The site on this putative addiction module antidote protein from Gammaproteobacteria posed a mixed chemical problem: its helices placed nonpolar side chains among acidic and basic ones, so a binder had to cover greasy surface without stranding charges away from water. An 84-residue helical minibinder was varied against it. All structures and binding effects described here were computed, and however reasonable they seem, none was measured.

Target sequence: MARNVRATHNEHLRDPEIAAEYLSEALQDGEAAVILMALRNIAEAQEDGISGLAQRSELGRESMYKMLSAAGNPKLSSFTKVIRGLGLKLKVESDFEHRPAI

Starting binder: HNMTKQEIFEMKKEMALAISKEYIYLLENVGPSPDMDELDLKFLIEISKQYVALLERPDVSATAVDMILDEAEKHLEKYLKASQ

The two are predicted to dock like this:
């Protein structure tokens, strides 16, 4: 049975494995606005919402909203706190596909 | 005749634009739904306007379009449901 792939993504993004893949796709895109949007979408999907994630990340509710805003430019320390609050970790891998051709 | 990847991309972009603009109109002219406080309202207007700005860029990625469309649909559906 083909399902409507446009069903609610909120339930999917609560799963840390799916959230990690979603955020990784945004990080590979590389544009800060896209990365921040992915983080925002994951934050909104949390069972306890953005406010609960703020608490788990040791950030104030208003600070979380400011960080996730369209003009947001989070400090690295704030970004890593949110990653930890989501139950995620950052990993860097080499990318042989983007090496210059000779 | 199946739609090309480019035709699907353009359709998603048009849908995301229309939904985001309708949501902004509702938030600015009708106002917050009962489940929004003042901080939520300000936040949602701001990010929805940035969705429109991103979608209008000639270099917007398929990743960005997909993410915006999914989020914009969620926001508008939630708003309409909460306003019943």
């Amino acid at each position: 049975m083909a399902r409507n792939v446009r069903a609610t993504h909120n339930e999917h993004l609560r799963d840390p494995e799916i959230a990690a893949e979603y955020l990784s796709e945004a990080l590979q895109d590389g544009e800060a606005a896209v990365i921040l949007m992915a983080l925002r979408n994951i934050a909104e999907a949390q069972e306890d919402g953005i406010s609960g994630l703020a608490q788990r990340s040791e950030l104030g509710r208003e600070s979380m909203y400011k960080m996730l805003s369209a003009a947001g430019n989070p400090k690295l320390s704030s970004f890593t706190k949110v990653i930890r609050g989501l139950g995620l970790k950052l990993k860097v891998e080499s990318d042989f596909e983007h090496r210059p051709a000779i | 005749h199946n739609m090309t990847k480019q035709e699907i991309f353009e359709m998603k972009k048009e849908m995301a634009l229309a939904i985001s603009k309708e949501y902004i109109y509702l938030l600015e002219n009708v106002g917050p739904s009962p489940d929004m406080d003042e901080l939520d309202l300000k936040f949602l207007i701001e990010i929805s306007k940035q969705y429109v700005a991103l979608l209008e860029r000639p270099d917007v990625s398929a990743t960005a379009v997909d993410m915006i469309l999914d989020e914009a649909e969620k926001h508008l559906e939630k708003y309409l449901k909460a306003s019943q």

Each mutant was built from and compared with the reference, the best design up to that point. Residues belong to the binder unless assigned to the target.

The first mutant combined L39D and I47L in helix 2, where L39 had rested against target R61, E62 and Y65, and I47 against target R40 and S69. It ranked lower, and its binding geometry could not be modelled reliably. Placing a charge at a packing position was a plausible cause, although the swaps were not separated.

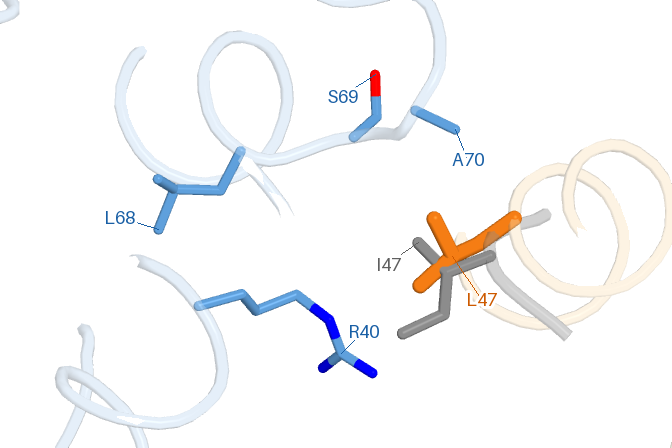
I47L beside target R40, L68, S69 and A70, with the old side chain gray, the new one orange and target residues blue. The close-ups each come from a single predicted structure, whose polar contacts are dashed; some don't hold up in repeat predictions, and the text doesn't count them.

In helix 3, K74N and H75S replaced a lysine that grazed target N10 and a histidine hydrogen-bonded to target E44. Computed binding was essentially unchanged. N74 remained peripheral and S75 made no lasting contact, suggesting that the histidine's bond was dispensable.

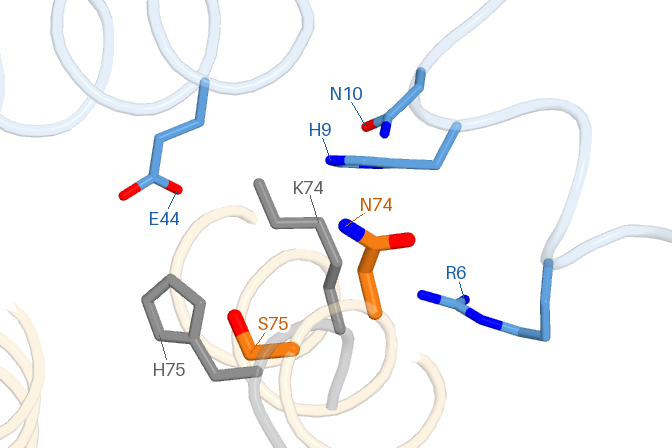
K74N and H75S near target R6, H9, N10 and E44.

Another mutant carried F43E, R57S and A64V. F43 in helix 2 had nestled among target R40, I50, Y65, L68 and S69, loop residue R57 had paired with target E31, and A64 in helix 3 had brushed target V34 and M37. The predicted effect was strongly negative, and no dependable complex emerged. Burying a carboxylate in place of an aromatic ring probably hurt, though the other swaps may have contributed.

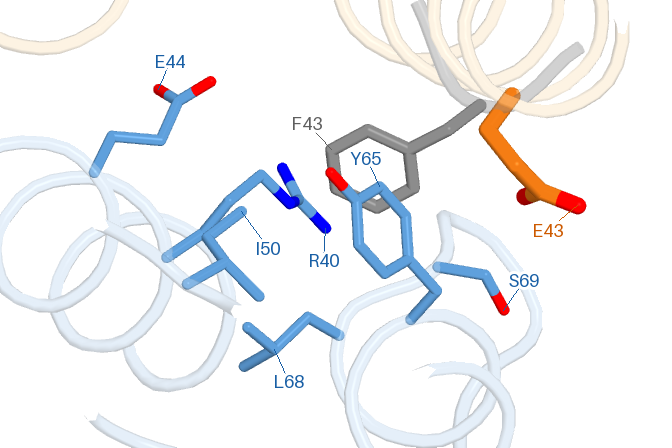
F43E, superimposed on the reference pose, among target R40, E44, I50, Y65, L68 and S69.

D37Y altered a loop aspartate salt-bridged to target R61, while K74N replaced the lysine near target N10. The ranking hardly moved. N74 lay against target H9, Y37 found no steady partner, and D40 also lost its salt bridge to target R61, so neither ion pair appeared essential.

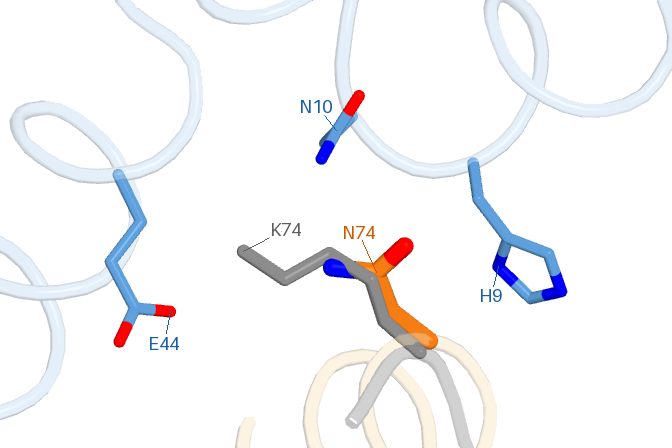
K74N near target H9, N10 and E44.

R57K and D70E conserved the charges of the loop arginine paired with target E31 and a helix 3 aspartate skimming target R6 and H9. The predicted effect was neutral. E70 only brushed target H9, and K57 lost the salt bridge, which apparently contributed little.

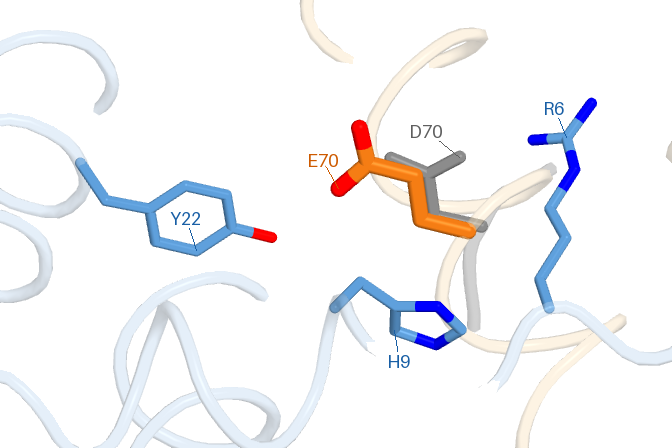
D70E near target R6, H9 and Y22.

I68A shortened a helix 3 side chain that pressed on target M37. Computed binding went up sharply, and this mutant became the reference. A68 still touched target M37, while in helix 2 Q50 gained a hydrogen bond to the backbone of target S69 and contact with target A71, and Y51 reached target R40. Removing branched bulk probably let both helices seat more closely.

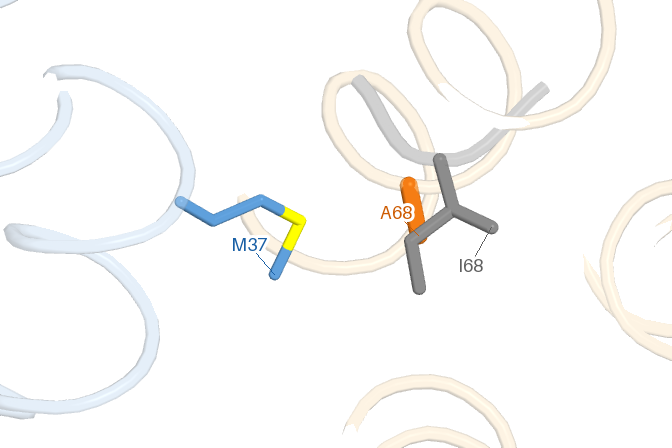
I68A beside target M37.

L44Y in helix 2 was then paired with K74N. In the new reference, L44 just reached target E44, and K74 formed a salt bridge with it. The mutant was a better predicted binder, and both swaps were carried forward. Y44 hydrogen-bonded to target E44, while N74 barely reached it. Because earlier mutants containing K74N had been neutral, the tyrosine hydroxyl was a plausible but unisolated contributor.

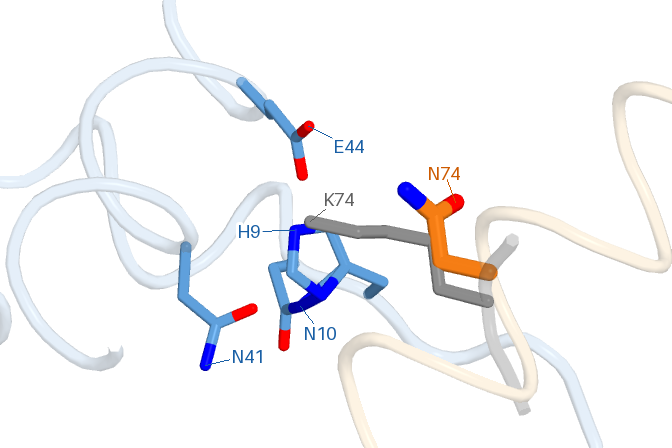
K74N with target H9, N10, N41 and E44.

L39Y, Q50W and E71D came together. L39 had contacted target R61, E62 and Y65, Q50 had engaged target S69 and A71, and E71 in helix 3 had bridged to target R40. This mutant ranked far lower. Y39 kept only target Y65, W50 traded the backbone bond for packing on target A33, M37 and A70, and D71 lost the salt bridge. Oversized rings and a shortened acid could each have been responsible.

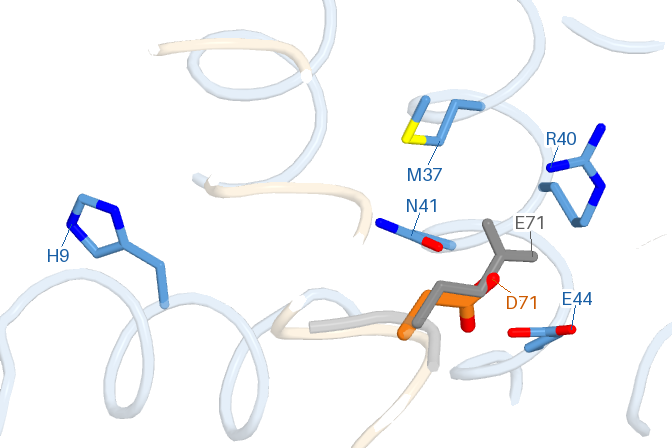
E71D among target H9, M37, R40, N41 and E44.

I19K changed a helix 1 residue with no stable target contact, and L39E replaced the leucine lying across target R61, E62 and Y65. Computed binding went down. K19 stayed off the target, and E39 exchanged its packing for a salt bridge to target R61. That was probably a poor trade, although K19 could also have disturbed the binder's fold.

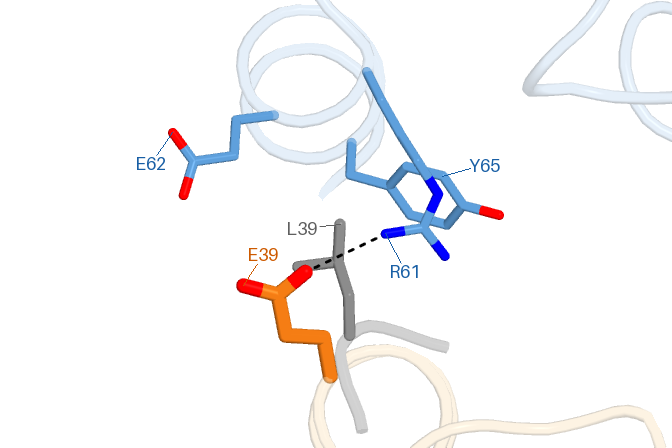
L39E beside target R61, E62 and Y65.

R57P alone removed the loop's ion pair with target E31 and gave a poorer predicted binder. P57 had no persistent target contact. Since the mutant containing R57K had lost the same pair without penalty, proline's constraint on the backbone was the likelier cause.

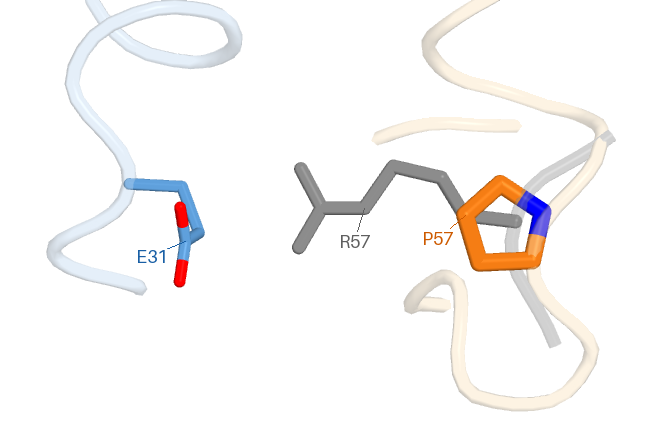
R57P near target E31.

The next mutant combined Y51V, S61P and D70Y. Y51 now only skimmed target M37 and R40, loop residue S61 hydrogen-bonded to target D29, and D70 lightly touched target H9, Y22 and N41. It ranked higher and became the reference. V51 and P61 made marginal contacts, whereas Y70 lay against target N10, L13 and N41 and bonded to the backbone of target N10. A64 also met target V34, and N74 replaced Y44 in bonding to target E44. The new aromatic contact offered the simplest explanation, but no swap was tested alone.

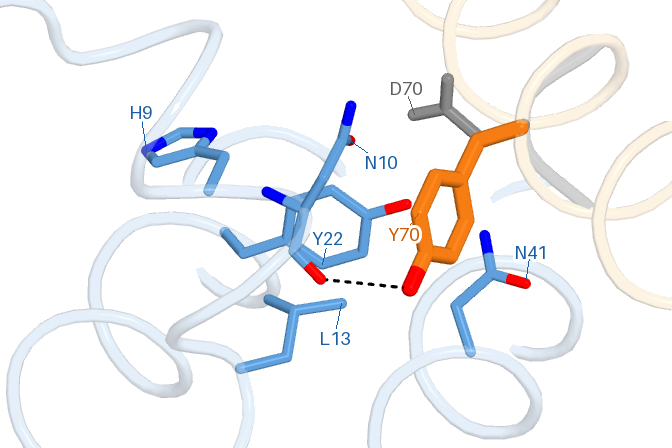
D70Y among target H9, N10, L13, Y22 and N41.

Q50I replaced the helix 2 glutamine that bonded to the backbone of target S69 and touched target A71. Computed binding held steady. The isoleucine leaned on target S69, perhaps offsetting the lost bond with packing.

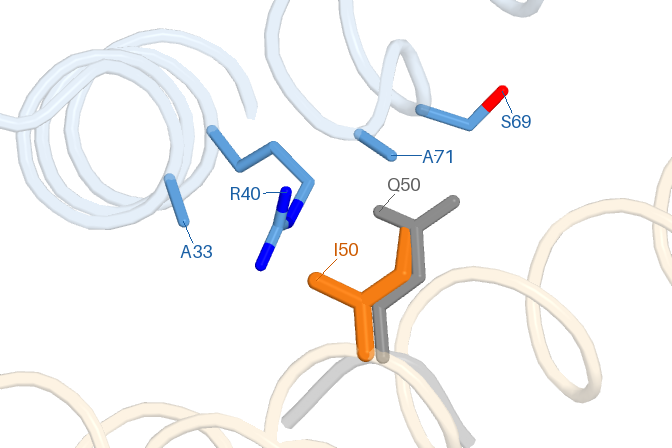
Q50I near target A33, R40, S69 and A71.

L39V and I47Q changed the helix 2 residues covering target R61, E62 and Y65 and target R40 and S69, respectively. The predicted effect was negative. V39 no longer reached target E62. Q47 kept its packing and added a hydrogen bond to target R40, but Q50 lost its backbone bond. The added polar contact apparently could not make up for reduced nonpolar coverage.

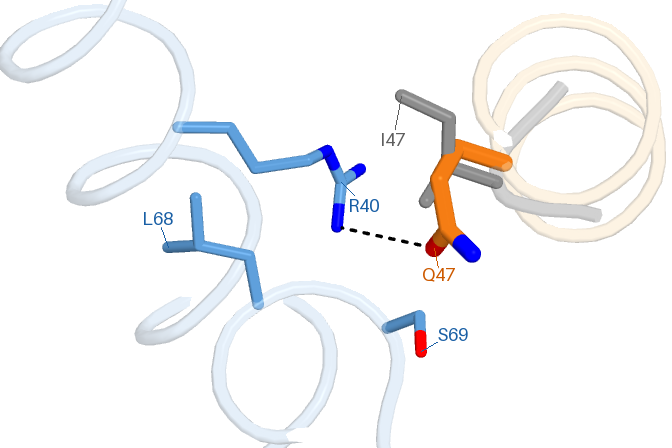
I47Q beside target R40, L68 and S69.

K78R exchanged a helix 3 lysine that scarcely reached target E44. The mutant ranked about level with the reference. R78 formed a salt bridge to that glutamate, but the cost of shedding water may have cancelled the attraction.

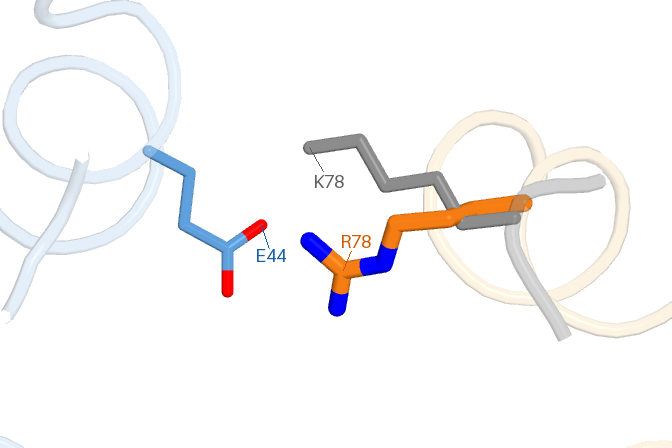
K78R beside target E44.

E71L removed a helix 3 carboxylate that paired with target R40 while lying near the like-charged target E44. The result was a poorer predicted binder. L71 settled on target N41, and T63, A64 and M67 lost contacts with target E25, V34 and A26, respectively. The salt bridge seemed to outweigh the repulsion, consistent with its loss in the mutant containing E71D.

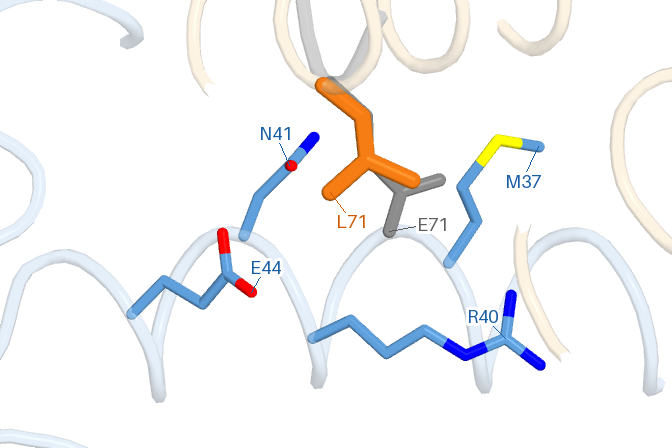
E71L among target M37, R40, N41 and E44.

F43Y added a hydroxyl to the helix 2 ring seated against target Y65, L68 and S69. Predicted binding showed no clear change. Y43 kept the same partners, suggesting that either ring suited this patch.

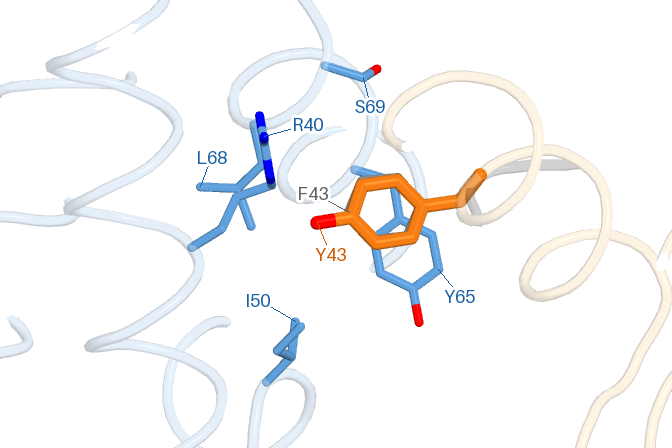
F43Y among target R40, I50, Y65, L68 and S69.

Y70T, N74K and H75E altered helix 3, where Y70 had covered target N10, L13 and N41, and both N74 and H75 had hydrogen-bonded to target E44. The mutant ranked about the same. T70 retained only target N41, K74 grazed target E44, and E75 brought a like charge near it. New bonds from Y44 and K78 to target E44 may have compensated, but the contacts did not explain why losing Y70 was tolerated.

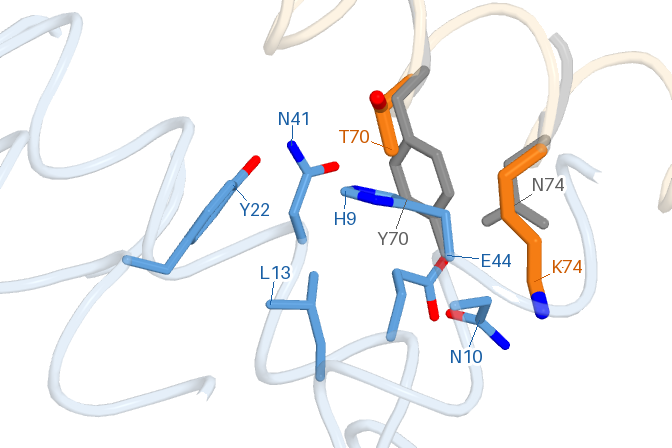
Y70T and N74K with target H9, N10, L13, Y22, N41 and E44.

The best design overall carried L44Y, Y51V, S61P, I68A, D70Y and K74N. It ranked far higher than the start, and its interface was modelled with confidence.

Final binder: HNMTKQEIFEMKKEMALAISKEYIYLLENVGPSPDMDELDLKFYIEISKQVVALLERPDVPATAVDMALYEAENHLEKYLKASQ

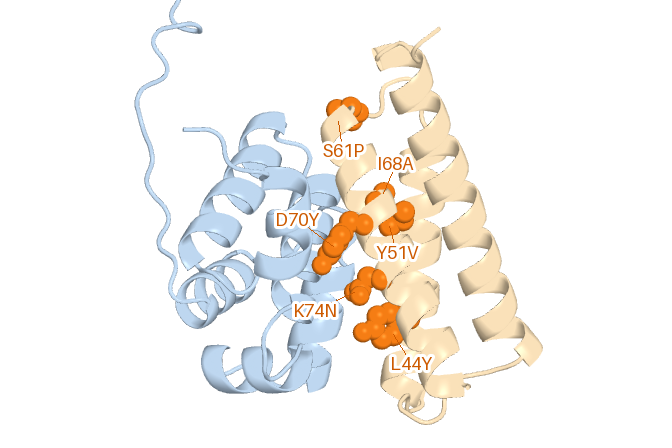
The final complex, with the target pale blue, the binder pale orange and side chains that differ from the start as orange spheres.

Overall, the predictions favored a nonpolar face on helix 2: leucine at 39 across target R61, E62 and Y65, phenylalanine or tyrosine at 43 against target Y65, L68 and S69, and isoleucine at 47 beside target R40. On helix 3 they favored a small residue at 68 against target M37, the clearest isolated gain, and glutamate at 71 to reach target R40. M67 covered target Y22, A26, M37 and A38 but was never varied. Tyrosines at 44 and 70 accompanied gains, though Y70 appeared replaceable, and salt bridges to target E31, E44 and R61 seemed to matter little. The predictions argued against bulk at 68, proline at 57 and loss of the charge at 71, and, from combined swaps only, against acids at 39 or 43 and resizing the leucine at 39.